Shaping a Minibinder Against Glycine Cleavage System Protein H

A phenylalanine on a strand of glycine cleavage system protein H, from Eubacteriales, offers a binder an aromatic surface at an otherwise largely acidic site. A methionine lies beside it, and a short helical stretch nearby is rich in carboxylates. The binder is a helical protein of 89 residues. All structures described here are models, and every gain or loss is a computational estimate rather than a measurement.

Target sequence: MENNTLYSKNHIWVKTDGDLVYMGISNFAQERMKSVMFLNLEDSGSVIHQGDKFGDIESIKTVADLISPVEGIIDEVNEALIDDPDLINDGAEQCWLVKIKNASLSADLMNAETYAECKENL

Starting binder: SELARARAVTEEAVRRAEEIRRRAAGLRDPRLRAKVEQFVRHMHVHARFFQGKLEEAVRSQPELFDDLLAFVRRIFARRTADIEAELAR

A model of the two together, with the target as the first chain:
């Protein structure tokens, strides 16, 4: 994937590749969770709107909601991550959670430089 | 034993998931049927994944076993409650 990753204020990274938009959690979010052990995601075919919860991630002590900065339809869910959440702990920004088709991105998405400057205050 | 407790929790989760699949066999809503099938598949996979995590804890981090088992019970209970709520609509 190209290094044009965008980030939401809810710590979701977003990458566009052709007609699909990929989303996952930022490394910063994963580091705050420590050890992600469970991933719950909406199904393929689900319609999501900007600001909708499309899933959650859990460690033993912490739950974080996954809030979409993207409107569209979930085309595919990464079943490998659902099956083995430890993969996220090894590199969250290399682990897409969902692919979105017919996507419309939030105007509020940040480039990596802007996100790095403000992520701790979000 | 701790391994027997782990097996009891994970096997019960799969048994309940299979019960839900049987109850859902007559549903006409294809989206709801697909949700049930996905739920069952995930419960089988997660039972195996968490059984491995619990076994690892027994060997290498036994002080965390009870906390991990409680977490696993909570995850299975929540997933089951969520699909039951979908079926009740």
């Amino acid at each position: 994937m190209e290094n044009n990753t965008l980030y939401s204020k809810n710590h979701i990274w977003v990458k566009t590749d052709g007609d699909l938009v990929y989303m996952g959690i930022s490394n910063f979010a994963q580091e705050r969770m420590k050890s992600v052990m469970f991933l719950n995601l909406e199904d393929s075919g689900s319609v999501i709107h900007q600001g909708d919860k499309f899933g959650d991630i859990e460690s033993i002590k912490t739950v974080a909601d996954l809030i979409s900065p993207v409107e569209g339809i979930i085309d595919e869910v990464n079943e490998a991550l659902i099956d083995d959440p430890d993969l996220i702990n090894d590199g969250a920004e290399q682990c897409w959670l969902v692919k979105i088709k017919n996507a419309s991105l939030s105007a509020d998405l940040m480039n990596a430089e802007t996100y790095a400057e403000c992520k701790e205050n979000l | 034993s701790e391994l027997a407790r782990a097996r009891a929790v994970t096997e019960e989760a799969v048994r309940r998931a299979e019960e839900i699949r049987r109850r859902a066999a007559g549903l006409r809503d294809p989206r709801l049927r697909a949700k049930v099938e996905q739920f069952v598949r995930h419960m089988h996979v997660h039972a195996r994944f968490f059984q491995g995590k619990l076994e690892e804890a027994v060997r290498s981090q036994p002080e965390l076993f009870d906390d991990l088992l409680a977490f696993v019970r909570r995850i299975f209970a929540r997933r089951t409650a969520d699909i039951e709520a979908e079926l009740a609509r």

The phenylalanine is target F38. In the starting model, binder H46, F50, I75 and R79 gather around it. The binder's second helix also runs along target E79, I82, D83, P85 and D86, while its third helix covers target M37 and reaches D56, E58, S59 and I60. Each round makes one or more replacements in the binder and compares the result with the current lead, the best design up to that point.

The first round tests R74->I in the third helix, and the variant is far inferior by the score. Binder R74 only grazes target E58 and I60, yet with isoleucine there the complex cannot be modelled reliably. So light a contact does not explain the loss, although giving up a positive charge near a glutamate may contribute.

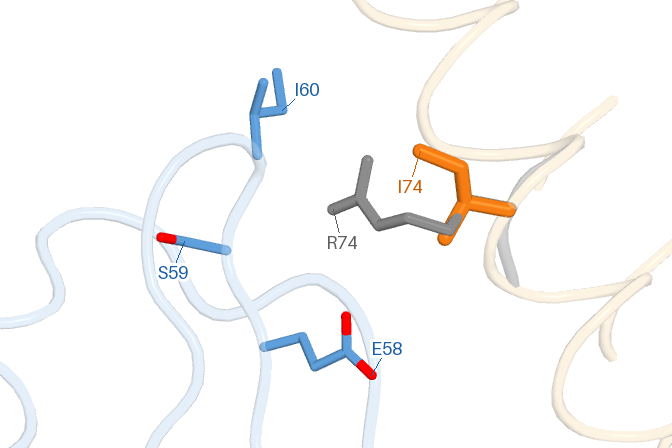
R74->I laid onto the earlier design's pose near target E58, S59 and I60, with the old side chain gray, the new one orange and target residues blue. Dashes in these pictures mark polar contacts in a single prediction; some don't hold up in repeat predictions, and the text doesn't count them.

Round two combines K35->L + F49->Q in the second helix and is also far inferior. Binder K35 lies at the fringe of target D43, whereas F49 rests against target P85 and D86. The variant has no dependable pose. Losing an aromatic ring against proline is a plausible cost, but the two replacements cannot be separated.

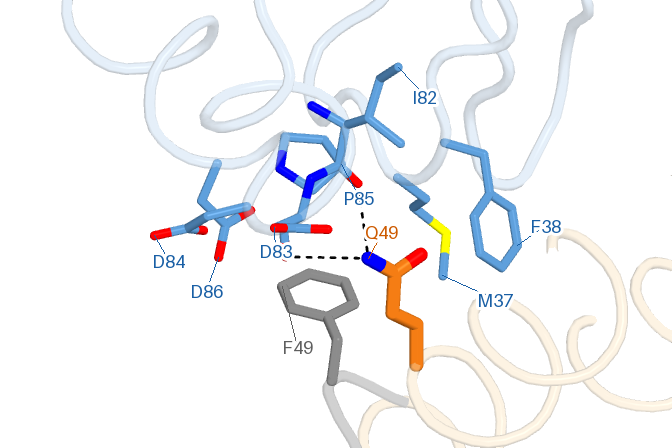
F49->Q with target M37, F38 and I82 through D86.

With R31->K, round three gives a design that the score judges inferior. Binder R31, in the second helix, has no persistent contact with the target, and lysine preserves its charge. The placement of the binder nevertheless becomes uncertain, for reasons the contacts do not reveal.

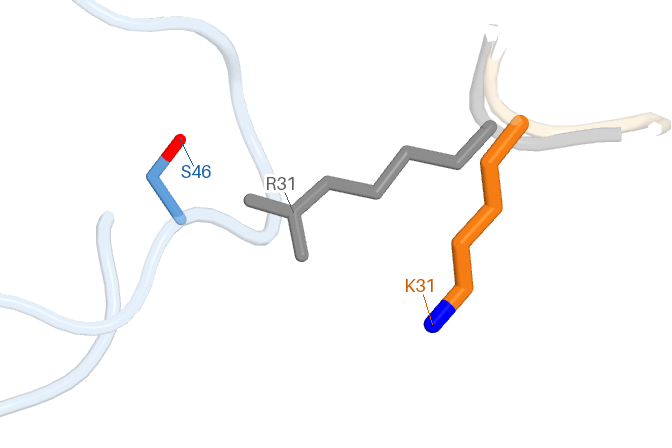
R31->K laid onto the earlier design's pose, with target S46.

Round four introduces V45->H, which is far superior by the score and becomes the current lead. Both residues lie against target D83 from the second helix, and elsewhere binder L68 loses touch with target M37. A polar ring is probably a better neighbor for a carboxylate than valine's methyl groups, though no new bond appears to account for so large a gain.

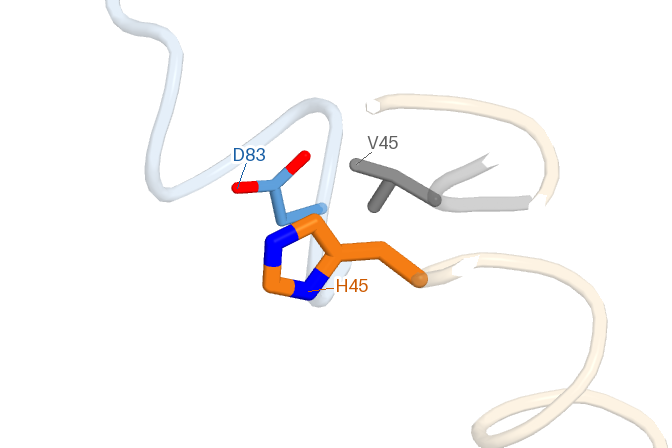
V45->H beside target D83.

In round five, R74->L proves far inferior to the new lead. The arginine here just brushes target I60, and the leucine variant yields no reliable arrangement. Two aliphatic residues have now fared alike, suggesting that the arginine's charge or polarity matters more than its sparse contacts indicate.

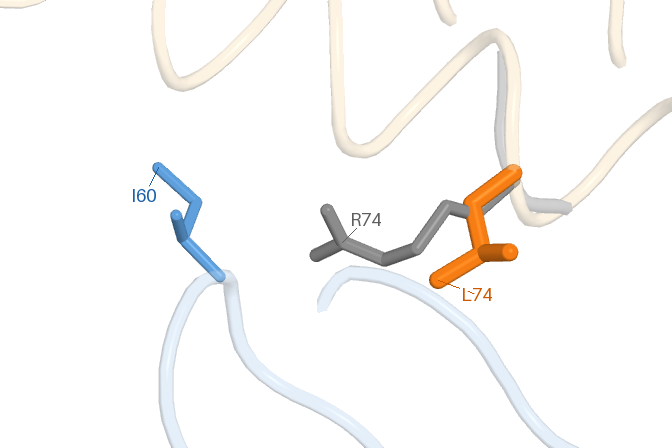
R74->L laid onto the earlier design's pose, with target I60.

The score rates I75->V, in round six, as inferior. From the third helix, valine still meets target F38 as isoleucine does. It is one carbon smaller, however, and presumably covers the aromatic ring less completely.

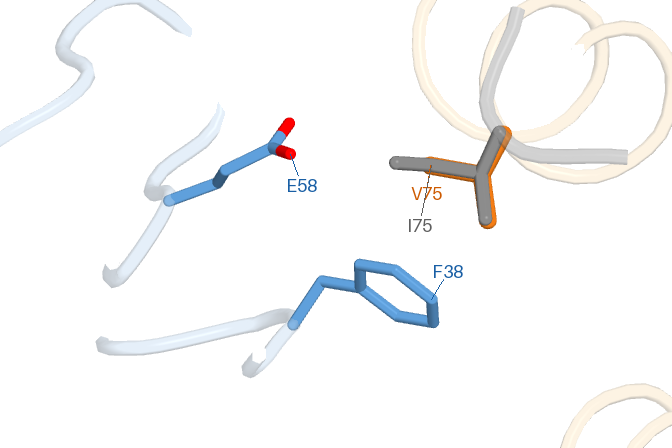
I75->V with target F38 and E58.

Round seven tries Q38->W in the second helix, with a far inferior result. The binder's glutamine forms a hydrogen bond to target E79, while tryptophan scarcely reaches that residue. A flexible amide seems better suited to this acidic edge than a bulky ring that finds little to lean on.

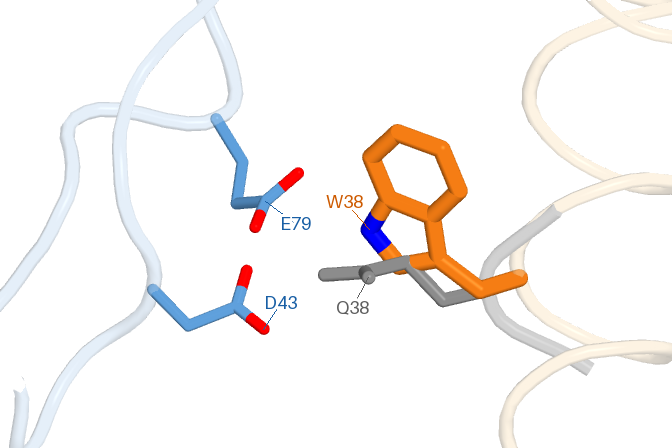
Q38->W near target D43 and E79.

R79->M, in round eight, is superior by the score and joins H45 in the current lead. Both side chains extend from the third helix onto target F38. Methionine keeps that contact without bringing a charge to a hydrophobic patch, which may be its advantage. Binder K35 also gains a salt bridge to target D43, so the benefit need not be entirely local.

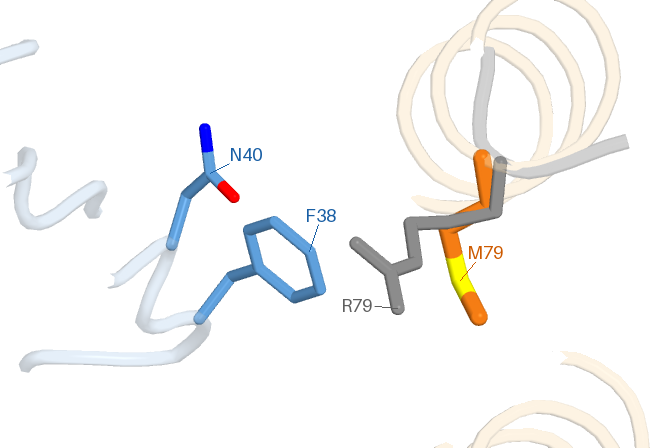
R79->M with target F38 and N40.

For F50->W in round nine, the outcome is far inferior. In the current lead, binder F50 sits against target M37 from the second helix, and with tryptophan no trustworthy pose emerges. The larger ring system may not fit the space between binder and target.

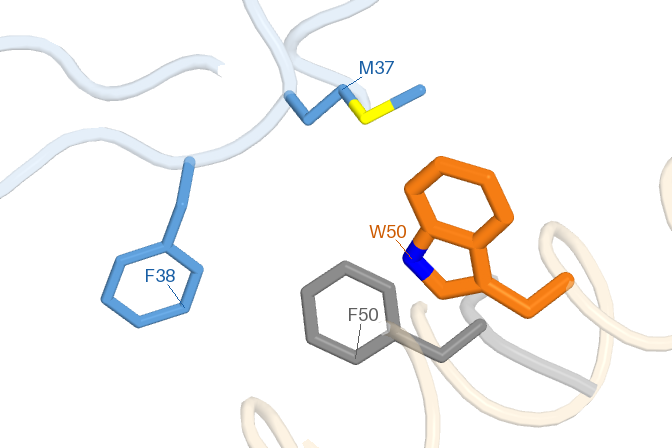
F50->W beside target M37 and F38.

Round ten makes the replacement H42->K, which is inferior by the score. The histidine, in the second helix, both hydrogen-bonds to target E79 and lies against target I82. Lysine forms a salt bridge to E79 but leaves I82. Binder H45 gains a hydrogen bond to the backbone of target D83, while binder K35 loses its bridge to D43. Charge pairing alone apparently does not repay what is lost.

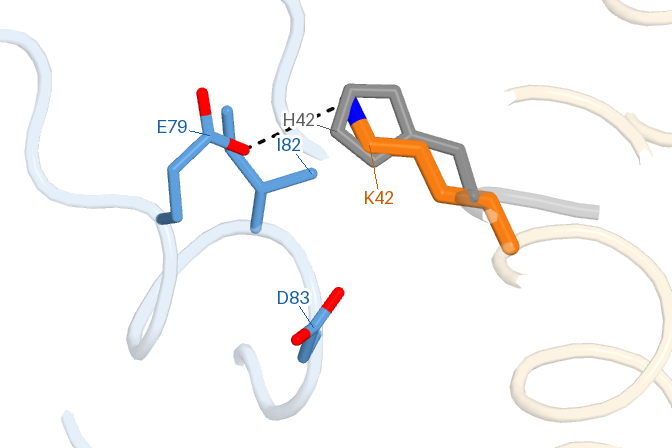
H42->K with target E79, I82 and D83.

F71->L leaves the design inferior in round eleven. From the third helix, the phenylalanine spans target M37, E58, S59 and I60, whereas leucine reaches only M37 and I60. Although binder Q38 recovers a hydrogen bond to target E79, the narrower coverage probably outweighs it.

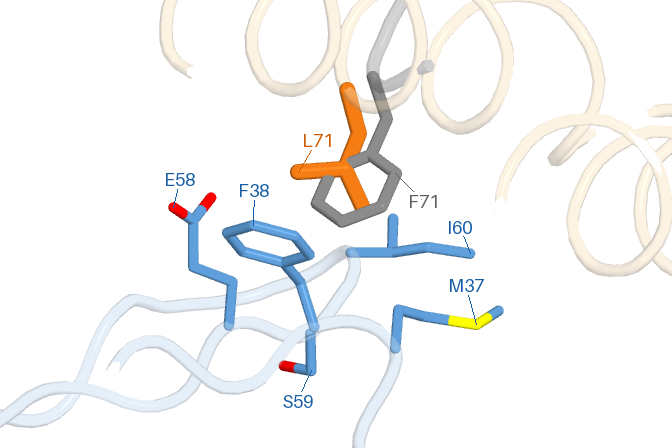
F71->L with target M37, F38, E58, S59 and I60.

Round twelve pairs F50->W + F71->A and is far inferior by the score. Both original rings touch target M37, with F71 also covering E58 through I60, and the variant cannot be placed with confidence. Since F50->W alone does similar harm, the round says little about alanine, except that it does not rescue the tryptophan.

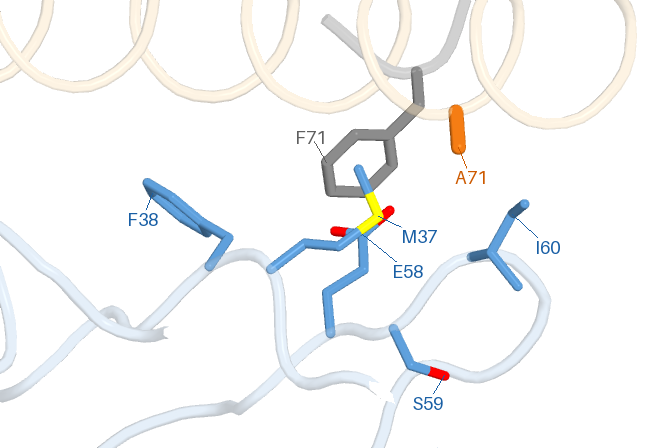
F71->A with target M37, F38, E58, S59 and I60.

The thirteenth round, H42->I, is likewise far inferior. Isoleucine retains the contact with target I82 but cannot hydrogen-bond to E79, the reverse of lysine's trade. Binder Q38 picks up a bond to E79, and the bridge from binder K35 to D43 disappears. Together, the two variants suggest that this position needs both polar bonding and nonpolar contact.

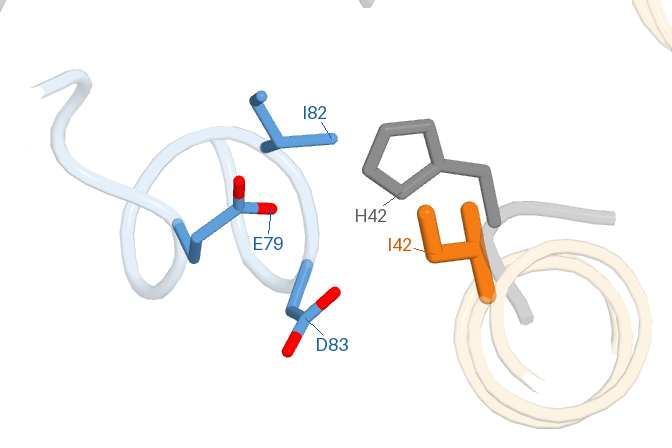
H42->I with target E79, I82 and D83.

In round fourteen, the score finds H42->F inferior. Phenylalanine keeps neither of histidine's contacts and only skims target D83. As with lysine, binder H45 gains a bond to the D83 backbone and binder K35 loses its salt bridge. A ring alone seems insufficient, although the contacts leave unclear why it costs less than isoleucine.

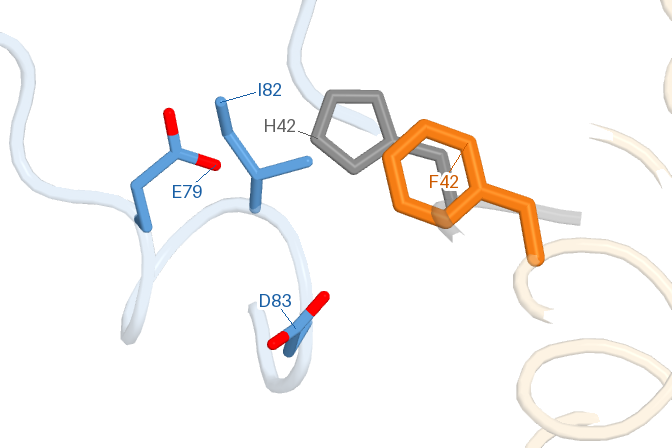
H42->F with target E79, I82 and D83.

F71->V, tested in round fifteen, is far inferior. Like leucine, valine holds target M37 and I60 but gives up E58 and S59. Binder L68 returns to M37 as binder K53 withdraws from it. The penalty grows from leucine to valine, consistent with a need for a large side chain here.

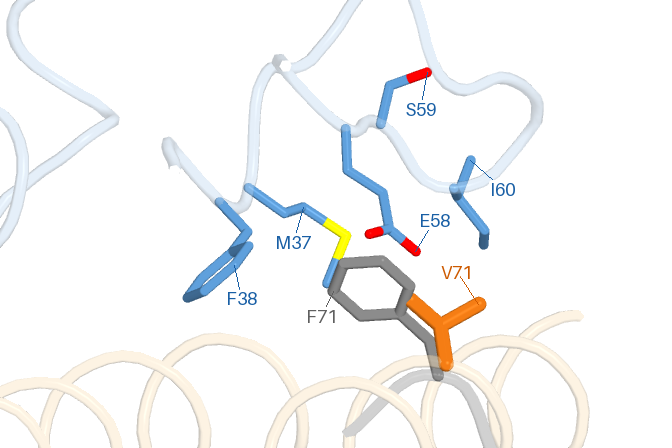
F71->V with target M37, F38, E58, S59 and I60.

Round sixteen applies F49->Q + K53->V to the second helix, and the pair is far inferior by the score. Glutamine exchanges the ring's contacts with target P85 and D86 for a faint touch on M37 and P85. Valine stays against M37 but lacks lysine's salt bridge to D86. New contacts from binder Q38, H45 and H46 do not compensate. Leaving D86 without either partner is a likely cause, though neither replacement is isolated.

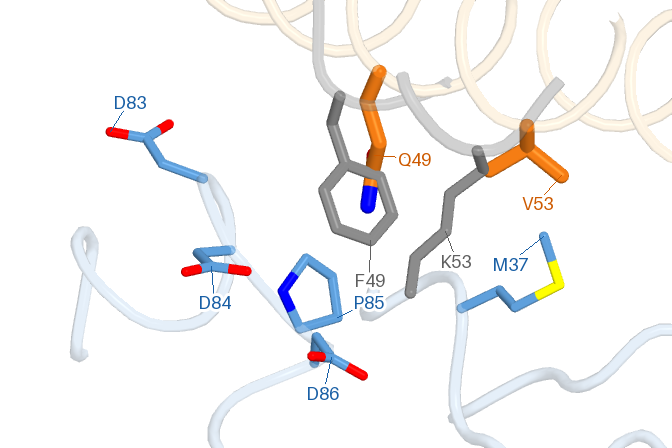
F49->Q + K53->V with target M37 and D83 through D86.

The combination H42->R + F49->R is superior in round seventeen and is carried forward as the current lead. Binder R42 forms a salt bridge to target E79 while still lying against I82, uniting the roles that lysine and isoleucine fill separately. Binder R49 keeps contact with target P85, forms a salt bridge to D86 and hydrogen-bonds to the backbone of M37. Nearby, binder H45 bonds to the backbone of target D83, H46 settles against D83, and F50 shifts from target M37 to F38. Arginine's long stem and charged tip appear to suit this mixed surface, but the gain can be credited only to the pair.

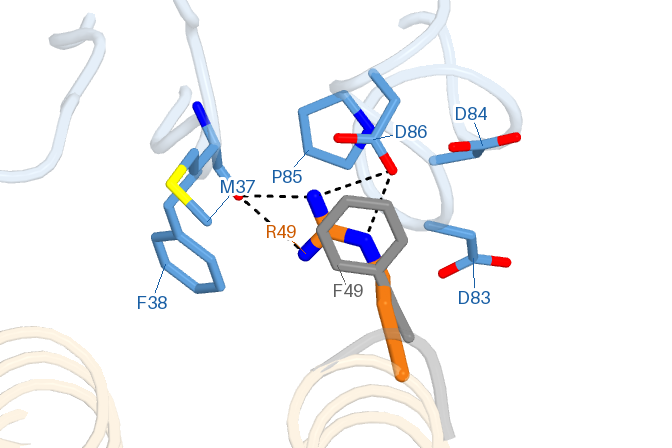
F49->R with target M37, F38 and D83 through D86.

Round eighteen substitutes R49->M + K53->M and is inferior to that lead. Both salt bridges to target D86 vanish, along with the backbone bond to M37 and the contact with P85. M49 makes only marginal contact with target D83, and M53 with M37. Binder H46, F50 and L68 each lose a contact too. Length without charge seems inadequate for this pair of positions.

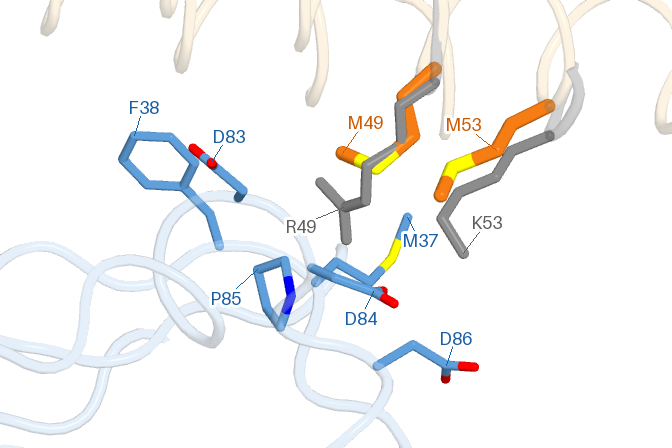
R49->M + K53->M with target M37, F38 and D83 through D86.

In round nineteen, F71->Q + I75->W is inferior by the score. Glutamine leaves target M37, lies against F38 and I60, and hydrogen-bonds to E58 and the backbones of S59 and K61. Tryptophan stays on F38 and adds a hydrogen bond to target N40. Binder R42 and L64 gain contacts, but binder K35, H46 and L68 lose theirs with target D43, F38 and M37, respectively. The added polar bonds may not repay the disturbed hydrophobic packing, and the share of each replacement is unknown.

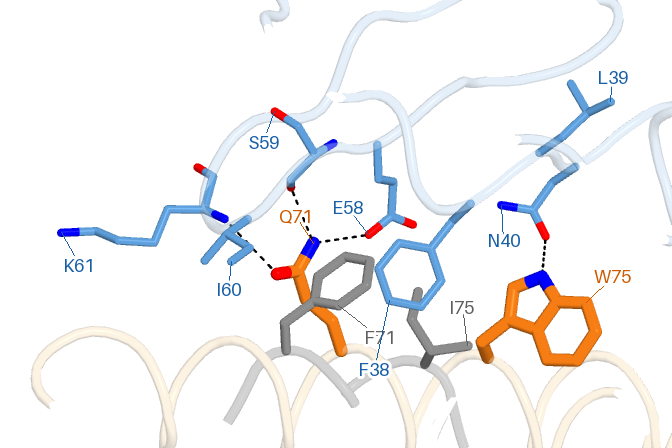
F71->Q + I75->W with target F38 through N40 and E58 through K61.

The best design overall is thus the lead from round seventeen, carrying H42->R + V45->H + F49->R + R79->M. It is far superior to the starting binder by the score, and its interface is predicted with confidence.

Final binder: SELARARAVTEEAVRRAEEIRRRAAGLRDPRLRAKVEQFVRRMHHHARRFQGKLEEAVRSQPELFDDLLAFVRRIFARMTADIEAELAR

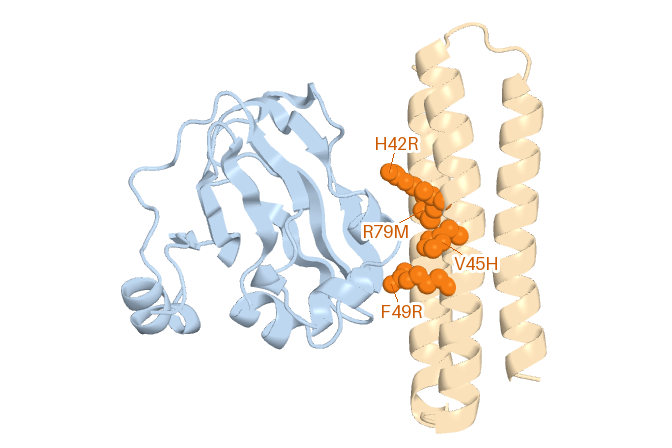
The whole final complex, with the target pale blue, the binder pale orange and the side chains that differ from the start as orange spheres.

For this target, the predictions favor a closely fitted hydrophobic center over M37, F38 and I60. Binder F50, I75 and M79 supply it at F38, together with H46, while L68 and the broad ring of F71 cover M37 and I60. Smaller side chains at binder positions 71 and 75, and tryptophan at 50, are disfavored.

Around that center, the predictions favor polar and positive side chains facing the target's acids. Binder position 45 prefers histidine to valine beside D83, and arginines at 42 and 49, tested together, combine salt bridges to E79 and D86 with packing on I82 and P85. In the final model, binder K35 pairs with target D43, R41 with D83, K53 with D86, R74 with E58, and R78 with D56 and E58, although R78 also lies near the like charge of the target's own K53. The changes to avoid are hydrophobic replacements at binder positions 38, 42 and 74, and any that leave target D86 without a positive partner.